User: How can a minibinder grip a patch where greasy side chains lie among charged and polar ones? The target is an anti-sigma factor antagonist from Streptomyces.

Target sequence: MHPGARAWQTRGTCPGPNRTGERSEDTVTQSHPAQPGPLSTSYTTADGVRVVTLCGDLDHDARNRVGDLLTPPVGDGPARTVADLTGVTFMDSSGINLLIIAYKAAAASEGWVRVAGAQAPVRRVMDMVGLDAIIRCYPTVDQALAG

Starting binder: SEEKYKKVFKQFVKKEKNYLYNLLENYLKENEDSEDDEEIFNQLRFYDDDGDKYYVLIKISKKKVIFYLWKDGSDDEYKKTFNSVKEAIKFIQQ

A model of the two together, with the target as the first chain:
């Protein structure tokens, strides 16, 4: 396995940092080591489940973009979301609150929120706040989908 | 160590005094007349005077304010509990 110093898989860094506001990071970074990037987001939908992939810090700056991804609009039937946190190494109070809000919204429609790939620091915070009692954590997205 | 954590906690409280005061005071204002005891959470990264990285998690409810502080990568933590928001505010303002 080669420079998998990346947060969440076998190649490259997470795509499109920090902003659903879409500033691509094409700035020169050659003069100093790479900093932890801003959050990037993507999602897919399969069989009524949204799989939201997050990479970077889940913090205040991510709040506006991530909230809508984790809490889809009222639609047909229960809201079901897997939050893939494989690429997330830090989660502040904004990130914690986003997960709580997503849980409450999903529960209101008899849906659910599940977490996949949460690293030890994130799991520790989830345990300390009691989120692990209401949002189950799975090692992989496939396992979270199988539930 | 516990002695180191206590020192770092004091540094954190002093450095973040205004933030902590506003957080706790806003909680009181928003929950002053509510029957519900809503619990909220705030977390910060904190670097001590030596540049070491810590995390602070703050749990706030009407009956309790709890600070958790731990060094990045450690299995242990420091915990400081106050039996009310007003008690925590008094401590912060010292």

Advisor: It has to cover the nonpolar surface while leaving polar groups with a partner or access to water. Every structure here is a computed model of the pair, and every outcome is a prediction drawn from such models.

The starting binder lays a sheet across target F90, I96, V125, M128 and V129, with polar contacts to target D57, S93 and R124. Each mutant carries substitutions in the binder and is compared with the baseline, the best design so far.

User: What does Q43Y do?

Advisor: Binder Q43, on the first strand, rests against target F90 and V125. With tyrosine, predicted binding is about the same, so the baseline stays. The binder shifts and the ring also reaches target M91 and D92, but the wider contact brings no evident benefit.

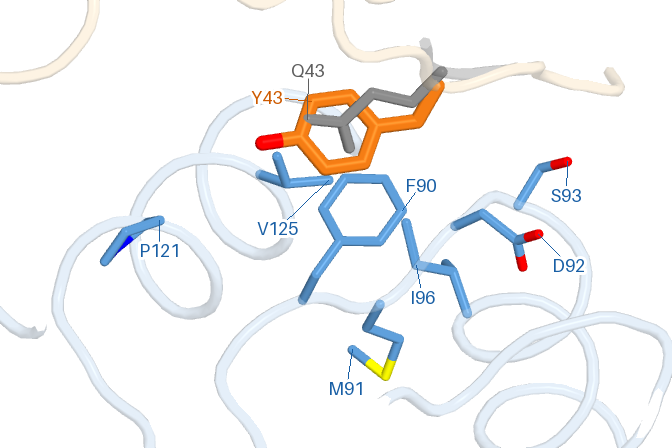
Q43Y near target F90, M91, D92 and V125, with the old binder overlaid on the new pose, the old side chain gray, the new one orange and target residues blue. The close-ups each come from a single predicted structure, whose polar contacts are dashed; only those that persist from model to model count as bonds in the text.

User: What about E38F+L44I+Y55D+L57N?

Advisor: On the binder's second strand, Y55 touches target F90, and L57 meets target M128 and V129. Binder L44 only grazes target F90, and E38 has no stable partner. Predicted affinity falls sharply, and no reliable arrangement of the complex emerges. Putting polar groups against nonpolar surface at 55 and 57 is a plausible cause, though the four effects cannot be separated.

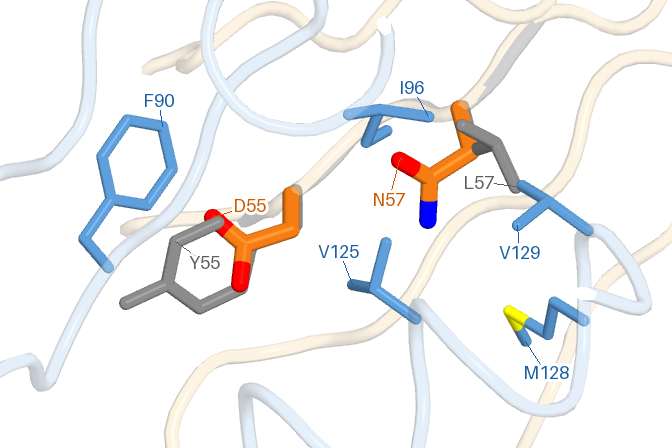
L57N and Y55D, overlaid on the earlier pose, near target F90, M128 and V129.

User: And Y55F?

Advisor: Binder Y55 leans on target F90. Removing its hydroxyl leaves predicted affinity essentially unchanged. In a shifted pose, phenylalanine touches target F90 and P121, which suggests that the ring does the useful work. The baseline keeps tyrosine.

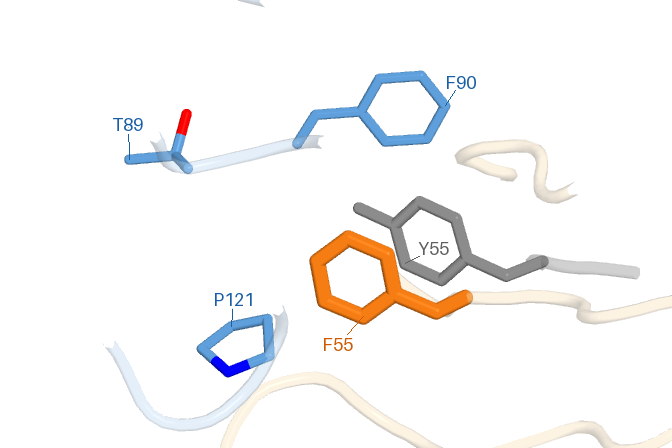
Y55F beside target T89, F90 and P121.

User: How does F41Q fare?

Advisor: Binder F41, on the first strand, covers target I96 and V129. The mutant is less likely to bind, by the model, and its placement is uncertain. An amide is probably a poor replacement for a broad ring against these branched hydrocarbon side chains.

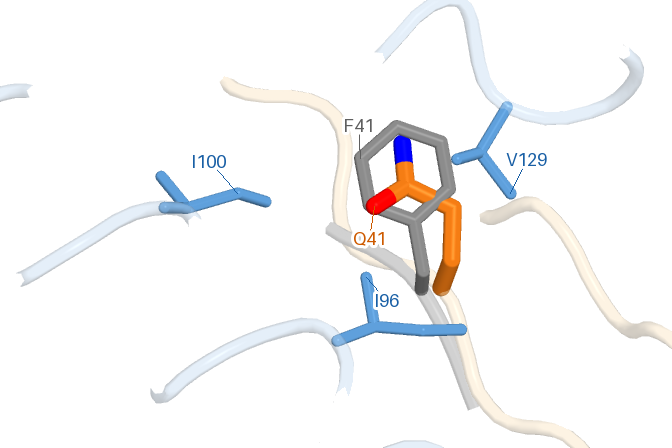
F41Q with target I96, I100 and V129.

User: What happens with Q43H?

Advisor: This again replaces the glutamine lying against target F90 and V125. Predicted binding is stronger, and the mutant becomes the baseline. Histidine keeps both contacts and adds target D92, while the binder shifts and its N42 loses a hydrogen bond to target S93. The compact ring may fit this polar border well, but tyrosine also reaches target D92, so that contact alone cannot explain the gain.

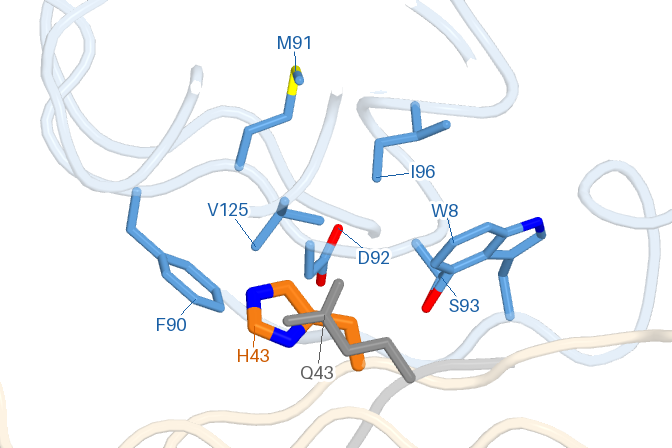
Q43H among target F90, D92, S93 and V125.

User: And L57A+W70T?

Advisor: Binder L57 contacts target M128 and V129, while W70, on the third strand, lies over target R124, V125 and M128. This mutant is expected to be a much weaker binder, and it has no dependable pose. Shrinking both side chains probably strips nonpolar cover from the target helix, though the share of each is unknown.

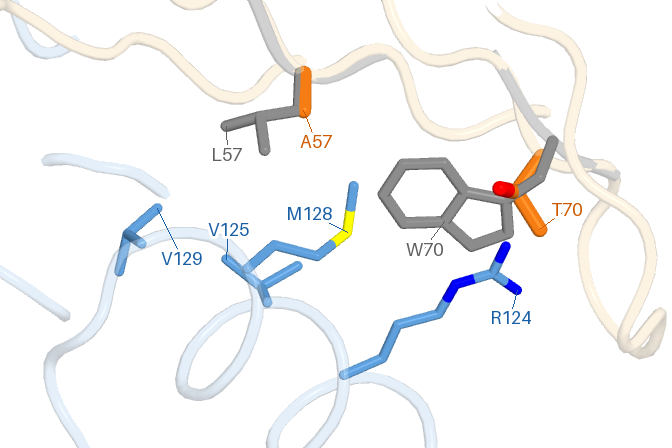
L57A and W70T, overlaid on the earlier pose, with target R124, V125, M128 and V129.

User: What does L57V do?

Advisor: Binder L57 spans target M128 and V129. With valine, predicted affinity falls, so leucine stays. Valine keeps target M128 but touches V125 in place of V129. Its shorter reach may make for a poorer fit in this baseline.

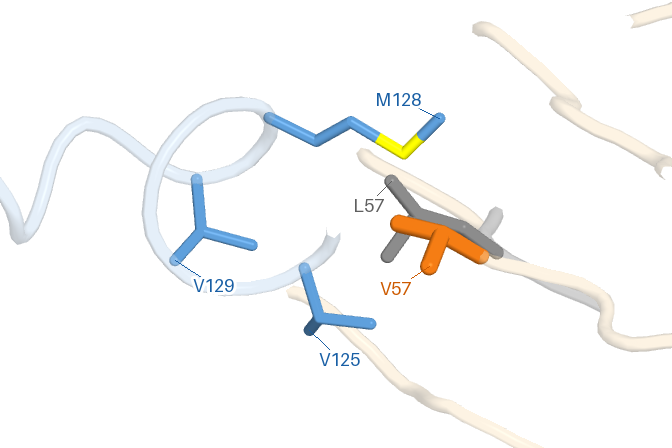
L57V beside target V125, M128 and V129.

User: What about N31Y+R45W?

Advisor: Binder N31, in the first helix, makes no lasting contact. R45, on the first strand, forms a salt bridge with target D57 and lies against target F90. Predicted binding is far weaker. Tryptophan retains the F90 contact without the bridge, and binder Y31 finds no partner. The pose moves, giving binder H43 a hydrogen bond to the backbone of target M91. The lost charge pair is the likeliest cause, although it is not isolated here.

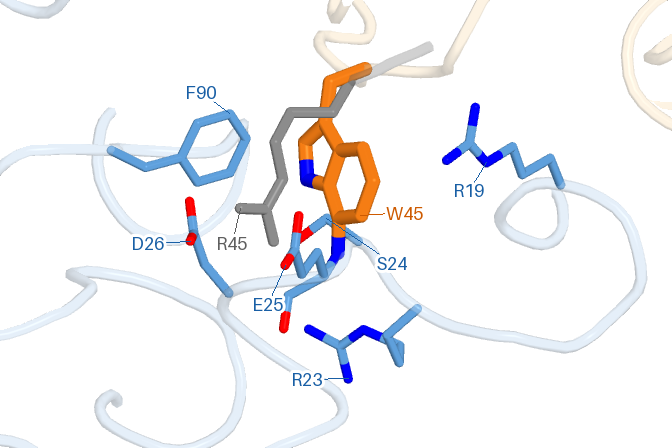
R45W, with the old binder overlaid on the new pose, near target R23, E25 and F90.

User: How about N42D?

Advisor: In this baseline, binder N42, on the first strand, only brushes target S93. Predicted affinity rises, and N42D joins Q43H in the baseline. Aspartate forms a hydrogen bond with target S93, plausibly because a carboxylate is a stronger acceptor than a neutral amide.

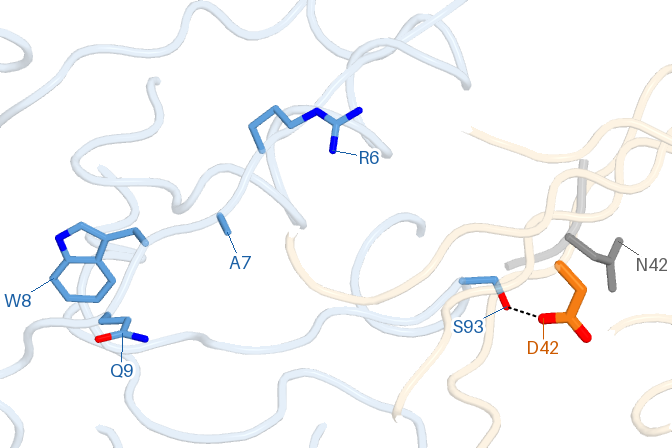
N42D with target S93, R6 and W8.

User: And R45S+Y68E?

Advisor: Binder R45 engages target D57 and F90, and Y68, on the third strand, rests on target M128. The mutant is far less likely to bind, by the model, with no trustworthy placement. Serine cannot make the salt bridge, and glutamate swaps a ring for a charge beside methionine. Either or both could be responsible.

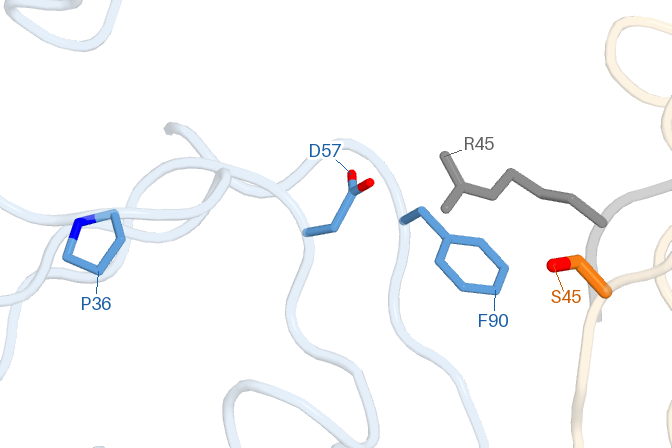
R45S near target P36, D57 and F90.

User: What comes of E16N+L44F?

Advisor: Binder E16, in the first helix, has no regular target partner, and L44, on the first strand, skims target F90. Predicted binding is stronger, so both substitutions enter the baseline. Yet binder N16 still lacks a partner and F44 still only skims that ring, so the contacts do not explain the gain.

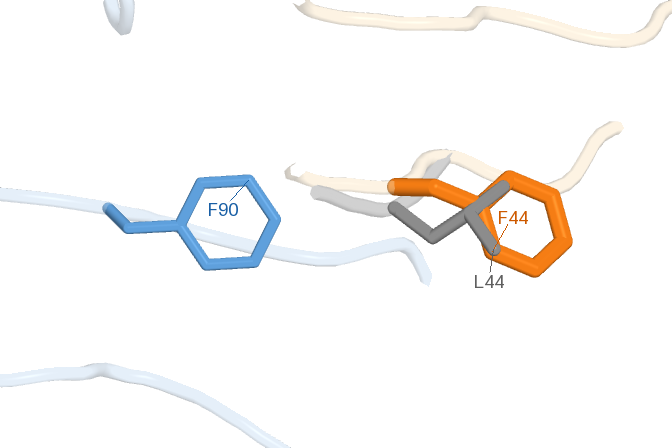
L44F beside target F90.

User: What about D42E?

Advisor: Binder D42 hydrogen-bonds to target S93. Predicted affinity holds about level, and aspartate stays. Glutamate also bonds to that serine, suggesting that a carboxylate serves at either length.

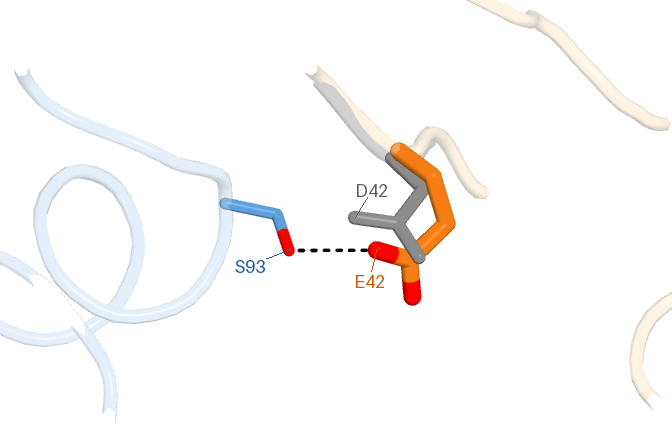
D42E beside target S93.

User: How does Y19K+D36E+H43A+V56A fare?

Advisor: Only binder H43 has steady contacts, with target F90, D92 and V125. The others sit in the binder's first helix, a loop and the second strand, respectively. The mutant is expected to be a stronger binder, and all four substitutions carry forward.

Alanine keeps target F90 and V125 but releases D92, and the other three remain without partners. Binder D42 now nestles against target S93 and also bonds to its backbone, despite approaching the like charge of target D92. A smaller residue at 43 may let the strand settle closer, but no single substitution can take the credit.

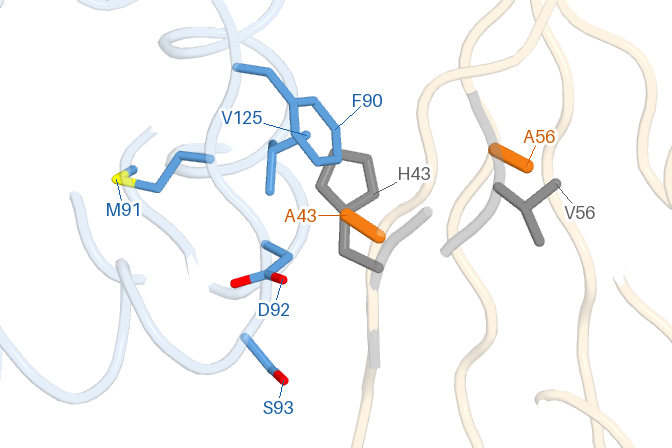
H43A and V56A with target F90, D92, S93 and V125.

User: What does D42R do?

Advisor: Binder D42 bonds to the side chain and backbone of target S93, close to the negative target D92. With arginine, predicted affinity falls steeply. Arginine forms a salt bridge with target D92 but gives up those serine contacts. Binder F41 gains a backbone hydrogen bond to target S93, and binder A43 trades target V125 for D92. The carboxylate's hydrogen bonds and the neighboring fit appear to be worth more than the new charge pair.

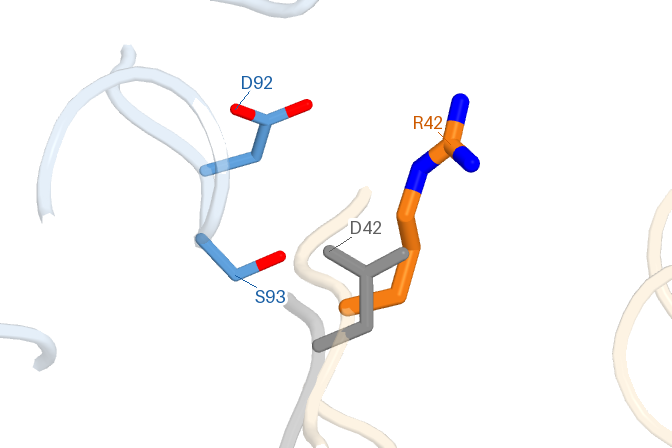
D42R near target D92 and S93.

User: And I40G?

Advisor: Binder I40 is on the first strand but has no persistent target contact. Predicted binding is much the same, and the baseline stands. Glycine makes no such contact either, so this side chain seems to matter little to the interface.

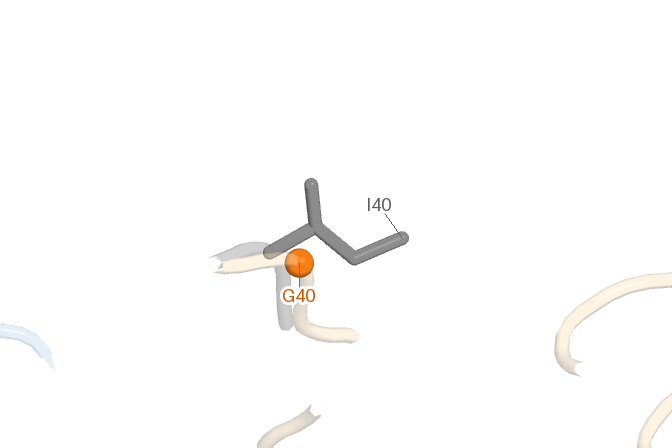
I40G, with the old binder overlaid on the new pose and no target residue near enough to draw.

User: What does L57V do on the present baseline?

Advisor: Binder L57 still meets target M128 and V129. This time predicted affinity is about unchanged, and leucine is retained. Valine touches target V125 and M128, just as in the earlier mutant, so its contacts do not explain the difference. The intervening substitutions may make the interface more tolerant.

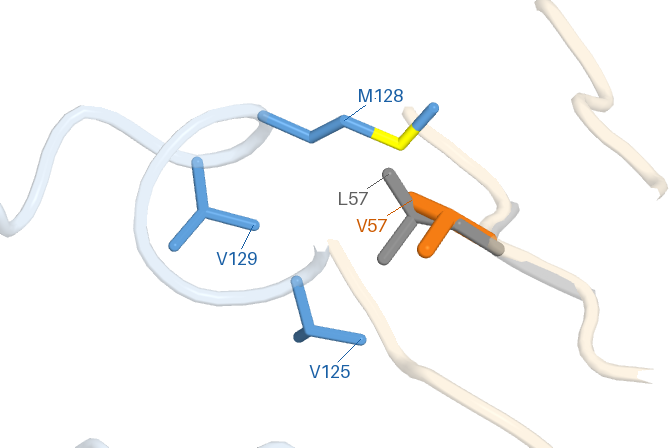
L57V with target V125, M128 and V129.

User: What about D42S+R45E+D76W+E77F?

Advisor: Binder D42 holds target S93, and R45 engages target D57 and F90. In a binder loop, the backbone of D76 hydrogen-bonds to target R124, while E77 forms a salt bridge with it. Predicted binding is much weaker, and the complex has no well-defined pose. Several polar anchors probably fail together, and binder E45 may repel target D57, but the individual costs are unknown.

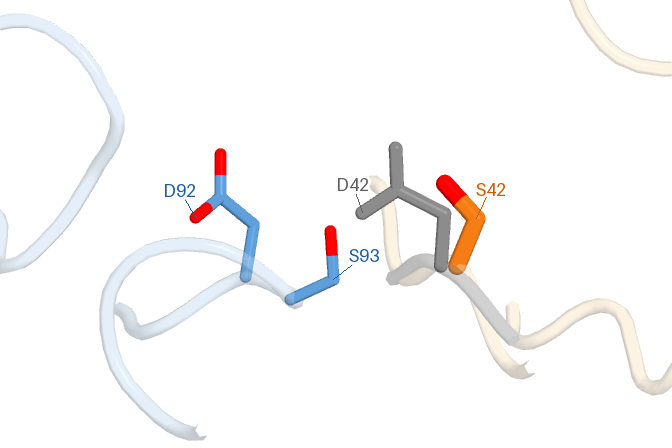
D42S, overlaid on the earlier pose, near target D92 and S93.

User: And E38T?

Advisor: Binder E38 sits in a loop without a consistent target partner. The mutant is about as likely to bind, by the model, so glutamate stays. Threonine also finds no partner, suggesting that this charge contributes little.

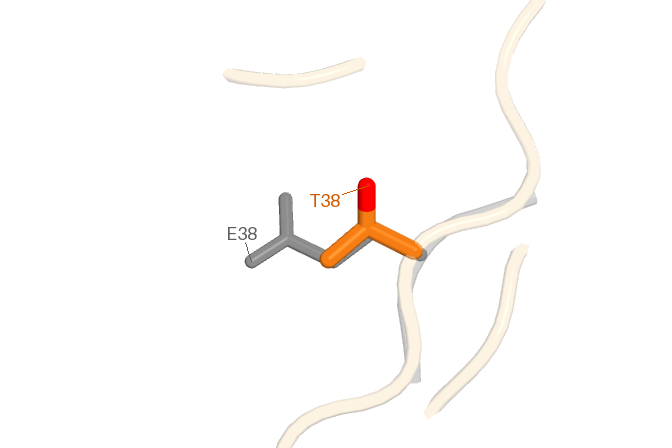
E38T, with no target residue close enough to show.

User: Which design is best overall?

Advisor: It is the baseline carrying E16N+Y19K+D36E+N42D+Q43A+L44F+V56A relative to the start. Its predicted binding is far stronger than the starting design's, and its interface is modelled with confidence.

Final binder: SEEKYKKVFKQFVKKNKNKLYNLLENYLKENEDSEEDEEIFDAFRFYDDDGDKYYALIKISKKKVIFYLWKDGSDDEYKKTFNSVKEAIKFIQQ

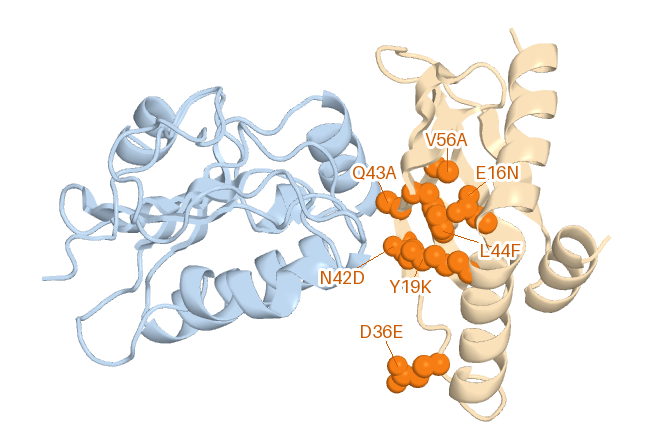
The whole final complex, with the target pale blue, the binder pale orange and side chains that differ from the start as orange spheres.

User: What does this target want from a binder?

Advisor: The predictions favor a nonpolar sheet face with polar anchors around it. Binder F41 supplies a ring over target I96 and V129. Binder L57, Y68 and W70 surround target M128, and position 55 accepts tyrosine or phenylalanine against target F90. Binder position 43 needs no bulk, since alanine serves in the best design.

At the edges, they favor a carboxylate at binder 42 for target S93 and arginine at 45 for target D57. The best design also keeps binder K59 bonded to the backbone of target M128, and holds target R124 through binder E77 and the backbones of S74 and D76, though none of these four is tested alone.

They disfavor glutamine at binder 41 and arginine at 42, even with an opposite charge nearby. Combinations that shrink the nonpolar face, make it polar or remove the salt bridges are also best avoided, as predicted binding is far weaker in each case.